# Substitutions in a minibinder for a LAGLIDADG domain protein

The target was a protein from Chloroflexota annotated as containing a LAGLIDADG homing endonuclease domain. The sequence used here may represent a single domain of it.

Target sequence: MTPSEVLRSITEFVGYCEEGNDLKALNEAAIILSPNDDDFFRDLNNSTNRVIQEIEVSSRVTGRTATDDHGTRWIILTESDFISLVSLIDKFSMRISELNLGPRMIAAVFKGNFRGTKSYWICNYRTSRYYPFVPTGSNQRDYETETGIAEMFSFHGIPVESPQHWYPLWNAPL

The site spanned a glutamate-rich helix, a loop bearing prolines and aromatic residues, and neighbouring strands and loops. The binder had 82 residues arranged in two helices.

Starting binder: MSEEEKKLEEEMEKLYFDLAVLRRQLRRAEKRKRKSEKKGKDTSDIEKEIEEIKEEKKEVKKKLREVAAKLQEYFYDHFFFR

Co-folded model of the target and the binder:
Amino acid sequence: MTPSEVLRSITEFVGYCEEGNDLKALNEAAIILSPNDDDFFRDLNNSTNRVIQEIEVSSRVTGRTATDDHGTRWIILTESDFISLVSLIDKFSMRISELNLGPRMIAAVFKGNFRGTKSYWICNYRTSRYYPFVPTGSNQRDYETETGIAEMFSFHGIPVESPQHWYPLWNAPL
Amino acid sequence: MSEEEKKLEEEMEKLYFDLAVLRRQLRRAEKRKRKSEKKGKDTSDIEKEIEEIKEEKKEVKKKLREVAAKLQEYFYDHFFFR
Repeated sequence: MTPSEVLRSITEFVGYCEEGNDLKALNEAAIILSPNDDDFFRDLNNSTNRVIQEIEVSSRVTGRTATDDHGTRWIILTESDFISLVSLIDKFSMRISELNLGPRMIAAVFKGNFRGTKSYWICNYRTSRYYPFVPTGSNQRDYETETGIAEMFSFHGIPVESPQHWYPLWNAPL
Repeated sequence: MSEEEKKLEEEMEKLYFDLAVLRRQLRRAEKRKRKSEKKGKDTSDIEKEIEEIKEEKKEVKKKLREVAAKLQEYFYDHFFFR
């Protein structure tokens, strides 16, 4: 599978989730970047808005940015439905690569809800594999739910990261 | 990678595998209990098995938290800079 095919594979999972399961896809996703001295990072909000304008997207697309405590950049995008959101993230990623910033992309993060609790579905750009992350507060996570989600990823043909590399994203800004 | 970090990663992978196995074992035992209840049979042995599996899951999750806490210092470098 190509990196783009892996990224988009999460849409098969969402069809299953929304047909009467406790796990629901939400309309917010992010690209995590390791910045360098490129002008793209100098004014990340402006750069994000420019890329949104260059991509043929619905008028319902919004973007915001955040910087975490380690200086890592987050581009956070909202779309009206999940299939369109995955396409948006993929197109945004391709545009970043065209700017020769592909090596700065760390992961794509899709947000979901499991019985009222946040769930993240994280695609590592370096490995082109997904892993689940289900934080429960104060540097704690629900390992059992994560294990169940990973089994569902595998059932739907989604490439899955080795569990020792399911790195936590504490305090993700989405 | 240090030998300590490598051992912790190997233990993390094993613990996640153990948790997955225990989850499947619990599902199978609960199914057997429902079948026995439908037939009006005694379920006390199955119920004991279920409780033993639940206790083992609790211990695995405790160990996962302990190993994860030790790996936390390496997380940022592995994910963001490797």

Initially, the binder's first helix lay against target Tyr143 and Gln164, while its second ran past target Glu144 toward Tyr167 and Ile106. All structures and binding effects were computed rather than measured, with each outcome reflecting how favorable the predicted interface looked. Each design was made from, and compared with, the best so far, called the parent sequence.

## Design 1: Lys23 and Phe64

Lysine in place of Arg23, with phenylalanine in place of Leu64, was predicted to weaken binding greatly. Arg23, on the first helix, had formed a salt bridge with target Glu151, and Leu64, on the second, had rested against target Tyr143. The new binder could not be placed reliably, leaving no contacts to interpret.

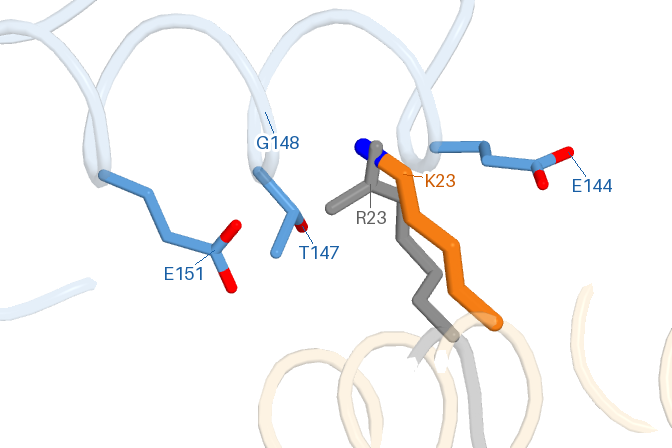
Lysine (orange) in place of Arg23 (gray), with target Glu144, Thr147 and Glu151 (blue). In every panel, a dashed line is a polar contact in that particular model; the text follows the consensus of the predictions, so the two can differ.

## Design 2: Val23 and Asn65

With valine in place of Arg23 and asparagine in place of Arg65, predicted affinity increased. Val23 still touched target Glu144 but gave up the salt bridge, and binder Phe80 lost a backbone hydrogen bond to target Arg126. However, Asn65 packed against and hydrogen-bonded to target Tyr143, which Arg65 had only grazed. The short amide may have suited that tyrosine better. This became the parent sequence.

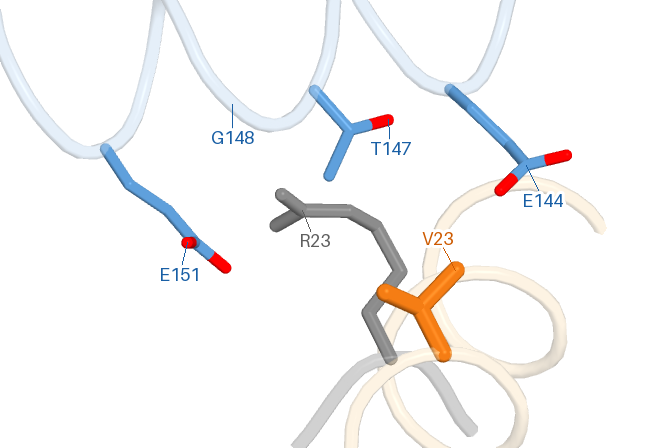
Valine in place of Arg23, with target Glu144, Thr147 and Glu151.

## Design 3: Tyr79 and Tyr80

Tyrosine in place of both Phe79 and Phe80, at the second helix's end, was expected to hurt binding. Position 79 lost contact with target Ala107 and Leu169, while Tyr80 merely brushed target Ser34 and Thr72. A hydroxyl may have fitted poorly in the nonpolar surroundings of position 79.

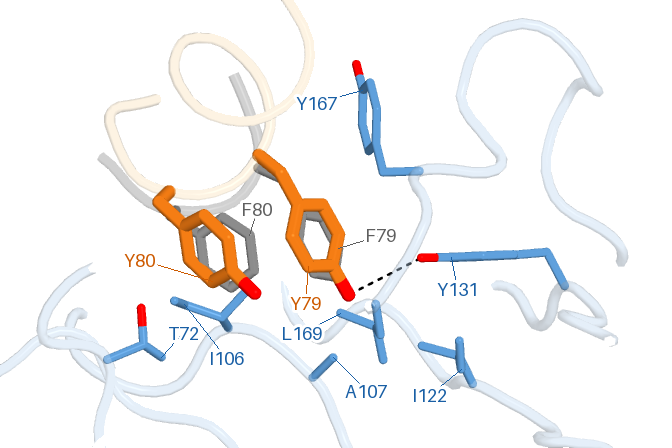
Tyrosines in place of Phe79 and Phe80, with target Thr72, Ile106, Tyr167 and Leu169.

## Design 4: Glu61 and Ala64

Computed binding went down with glutamate in place of Lys61 and alanine in place of Leu64. Both new residues touched target Tyr143, but the charge reversal removed a salt bridge to target Glu144. Alanine also offered the tyrosine ring less surface, so either substitution could have contributed.

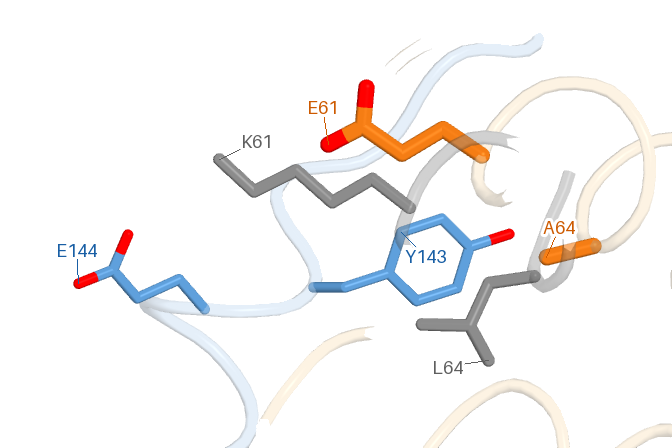
Glutamate in place of Lys61 and alanine in place of Leu64, with target Tyr143 and Glu144.

## Design 5: Phe16 and Gln65

A design with phenylalanine in place of Tyr16 and glutamine in place of Asn65 was predicted to bind more weakly. Phe16 preserved the first helix's packing against target Tyr143, Pro163 and Trp166, but lacked the hydroxyl that had bonded to target Glu146. The longer Gln65 lost the hydrogen bond to target Tyr143. Either polar loss may have mattered.

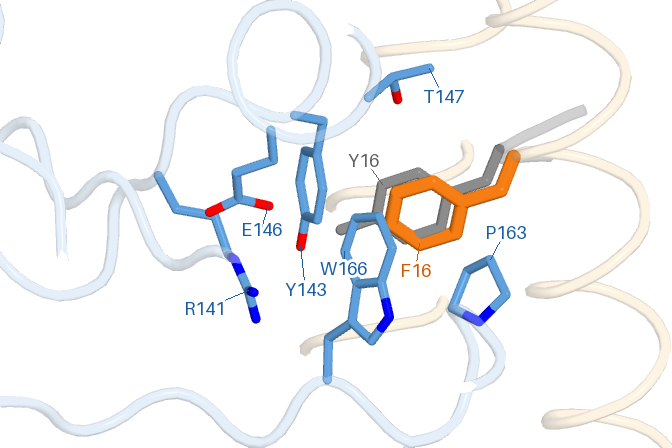
Phenylalanine in place of Tyr16, with target Tyr143, Glu146, Pro163 and Trp166.

## Design 6: Ile16 and Val72

Isoleucine in place of Tyr16 and valine in place of Gln72 decreased predicted affinity sharply. Ile16 reached neither Glu146 nor Trp166 on the target, and Val72 lost glutamine's light touch on target Pro168 and Trp170. Binder Asn65 also lost its hydrogen bond. Removing the ring may have unsettled the packing around target Tyr143.

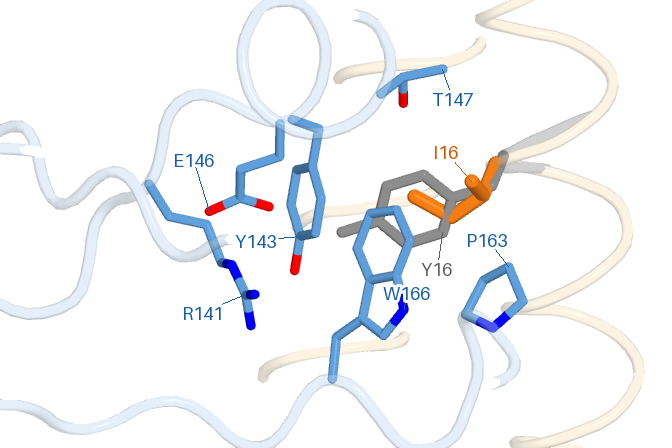
Isoleucine in place of Tyr16, with target Tyr143, Glu146, Pro163 and Trp166.

## Design 7: Ile75 and Leu79

Isoleucine in place of Phe75, alongside leucine in place of Phe79, was predicted to weaken binding. Ile75 retained contact with target Tyr167 and Pro168. Leu79 held on to target Ile106 and Tyr167 but not Ala107 or Leu169, suggesting that it filled this hydrophobic patch less fully.

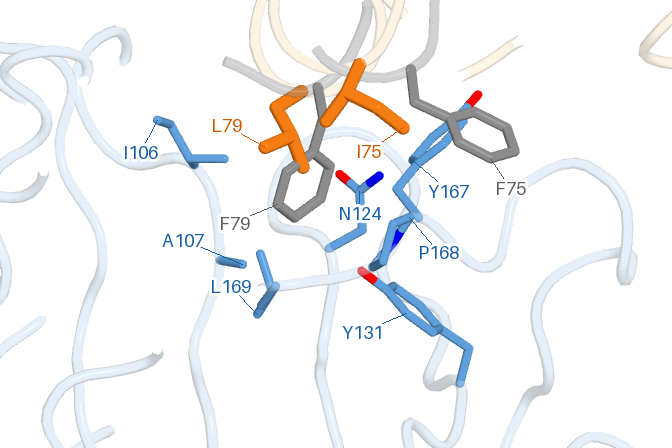
Leucine in place of Phe79 and isoleucine in place of Phe75, with target Ile106, Tyr167, Pro168 and Leu169.

## Design 8: Gln75 and Tyr80

With glutamine in place of Phe75 and tyrosine in place of Phe80, computed binding went up. Gln75 stayed against target Tyr167 and added a hydrogen bond to the backbone of target Gln164, something a phenyl ring could not offer. Tyr80 traded target Ile32 and Ile106 for Tyr167. Both substitutions were carried forward, which hinted that Tyr79 had been the liability in design 3.

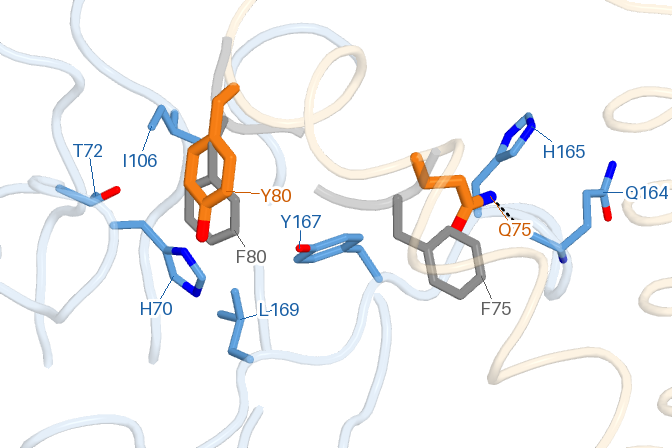
Tyrosine in place of Phe80 and glutamine in place of Phe75, with target Thr72, Gln164 and Tyr167.

## Design 9: Lys1 and Asp76

Lysine in place of Met1 and aspartate in place of Tyr76 left predicted affinity about the same. The previously unengaged first residue now skimmed target His165. Asp76 still touched target His70 without tyrosine's hydrogen bond, so that bond appeared dispensable here. Neither substitution was kept.

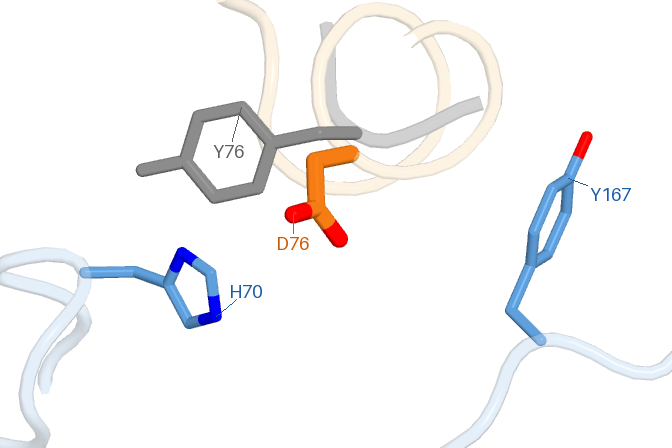
Aspartate in place of Tyr76, with target His70 and Tyr167.

## Design 10: Phe12 and Asp30

Phenylalanine in place of Met12 and aspartate in place of Glu30, both on the first helix, were expected to hurt binding. Position 30 had no lasting target contact in either form. Phe12 touched target Pro163 as well as Gln164, but binder Glu13, Gln72 and Gln75 each lost a contact with that loop. The rigid ring may have shifted the fit.

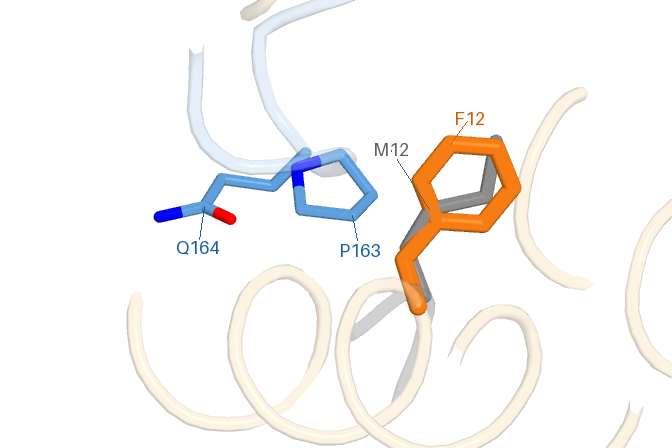
Phenylalanine in place of Met12, with target Pro163 and Gln164.

## Design 11: Tyr9 and Met76

Predicted affinity decreased with tyrosine in place of Glu9 and methionine in place of Tyr76. Both positions kept their packing but lost hydrogen bonds, to target His165 and His70 respectively. Binder Gln75 also lost its bond to the target backbone, and new hydrogen bonds elsewhere apparently did not compensate.

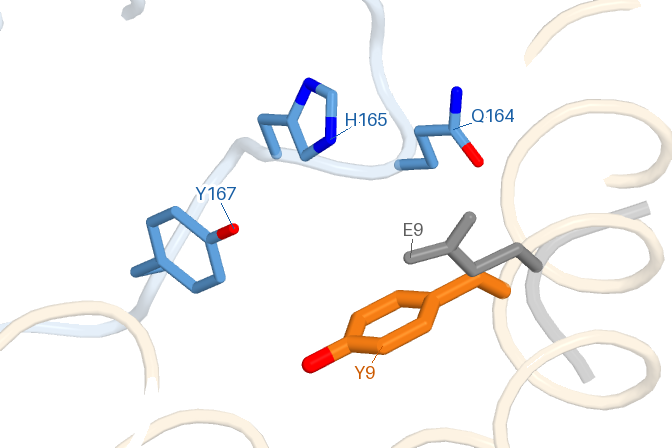
Tyrosine in place of Glu9, with target Gln164, His165 and Tyr167.

## Design 12: Gln5 and Met64

With glutamine in place of Glu5 and methionine in place of Leu64, computed binding was essentially unchanged. Position 5 remained off the interface. Met64 lay against target Tyr143 as leucine had, plausibly because both are nonpolar and similar in size. The parent sequence was retained.

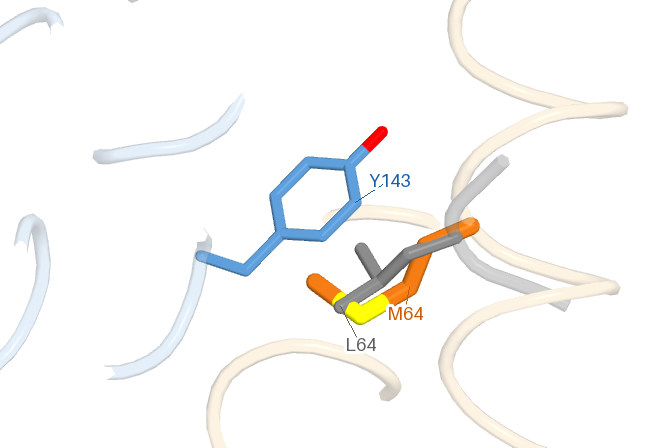
Methionine in place of Leu64, with target Tyr143.

## Design 13: Ile22 and Met64

Isoleucine in place of Leu22, paired with methionine in place of Leu64, also made little difference to predicted binding. Neither residue at position 22 engaged the target. Met64 again met target Tyr143, against which binder Met12 gained packing and binder Asn65 lost it. This pair was not kept either.

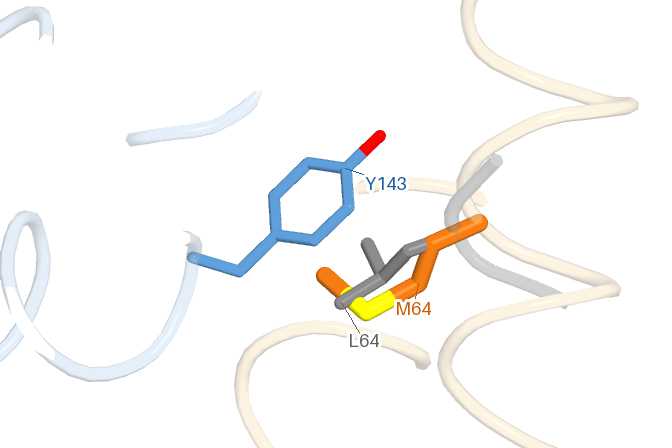
Methionine in place of Leu64, beside target Tyr143.

## Design 14: Asp13 and Lys64

Aspartate in place of Glu13 and lysine in place of Leu64 gave a design predicted to bind far more weakly. The old residues had touched target Gln164 and Tyr143 respectively, but no trustworthy arrangement emerged for the new complex. Putting a charge where leucine had packed was one possible cause.

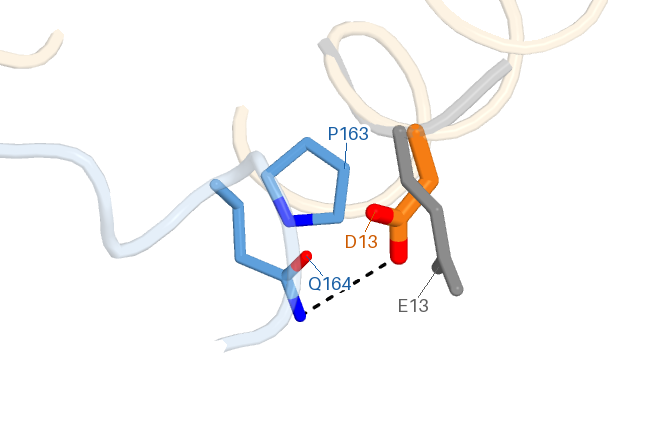
Aspartate in place of Glu13, with target Pro163 and Gln164.

## Design 15: Asp13 and Glu82

Aspartate in place of Glu13, now with glutamate in place of Arg82, was predicted to strengthen binding. Glu13 had simply leaned on target Gln164, whereas the shorter Asp13 hydrogen-bonded to its side chain and backbone. At the binder's tail, Glu82 hardly touched target Arg126, but removing the positive charge beside it probably eased repulsion. This became the parent sequence, and it pointed to Lys64 as the likelier problem in design 14.

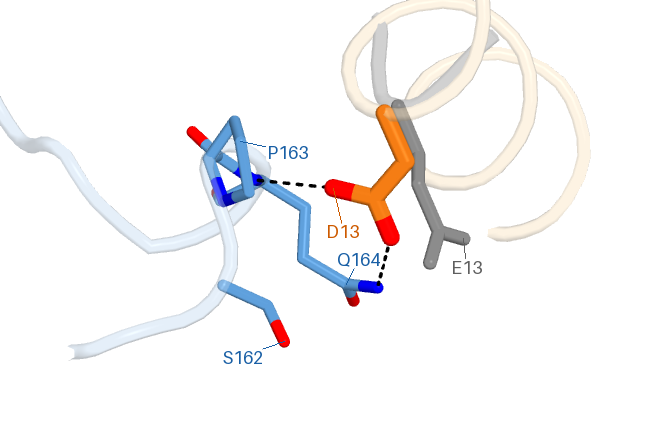
Aspartate in place of Glu13, with target Ser162, Pro163 and Gln164.

## Design 16: Ile64 and Leu75

With isoleucine in place of Leu64 and leucine in place of Gln75, computed binding went down steeply. Ile64 still met target Tyr143. Leu75 could not hydrogen-bond to target Gln164 and touched target His165 instead of Tyr167. Binder Asp13 and Tyr16 lost hydrogen bonds too, suggesting a wider shift that either substitution could have caused.

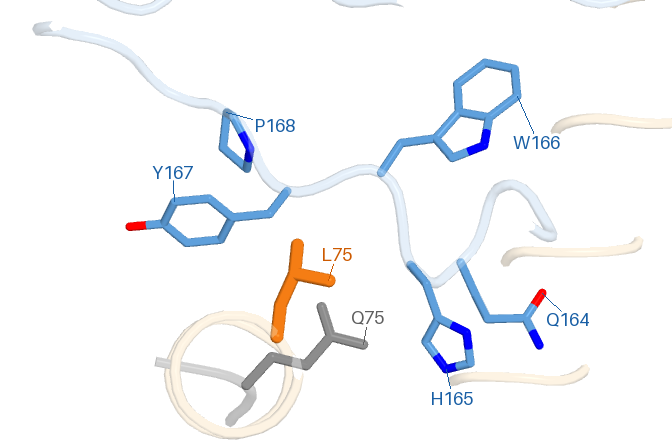
Leucine in place of Gln75, with target Gln164, His165 and Tyr167.

## The resulting binder

Design 15 was the best overall, with a confidently modelled interface and far stronger predicted binding than the start. It carried Asp13, Val23, Asn65, Gln75, Tyr80 and Glu82. These arrived in pairs, so their individual contributions remained unresolved.

Final binder: MSEEEKKLEEEMDKLYFDLAVLVRQLRRAEKRKRKSEKKGKDTSDIEKEIEEIKEEKKEVKKKLNEVAAKLQEYQYDHFYFE

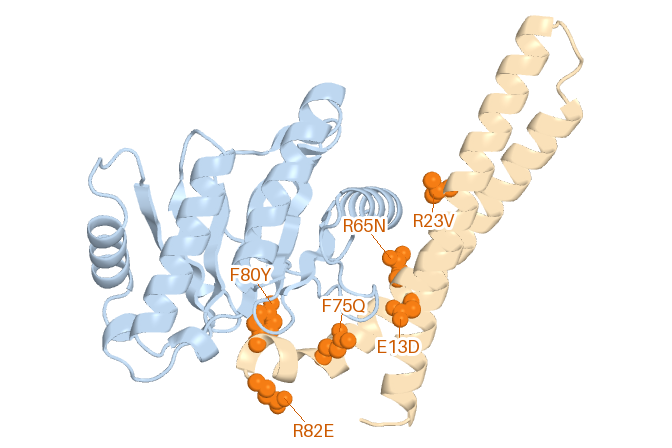
The final complex, with the target pale blue, the binder pale orange and side chains that differ from the start as orange spheres.

## What the predictions favored

Around target Tyr143, the predictions favored packing combined with hydrogen bonds. Binder Tyr16 supplied a ring and a hydroxyl for target Glu146, Asn65 a short amide, and Lys57 and Lys61 positive charges for target Glu144. Position 64 suited leucine or methionine, while designs with alanine, isoleucine, phenylalanine or lysine there all fared worse, though each carried a second substitution.

Along the target loop, they favored polar side chains able to reach the backbone of target Gln164, namely binder Asp13 and Gln75. Designs with aromatics at binder positions 9 or 12, or branched nonpolar residues at 75, were disfavored.

At the binder's end, they favored Phe79 against target Ile106 and Leu169, with Tyr80 alongside. They suggested avoiding tyrosine or leucine at position 79, and a positive charge at position 82 next to target Arg126.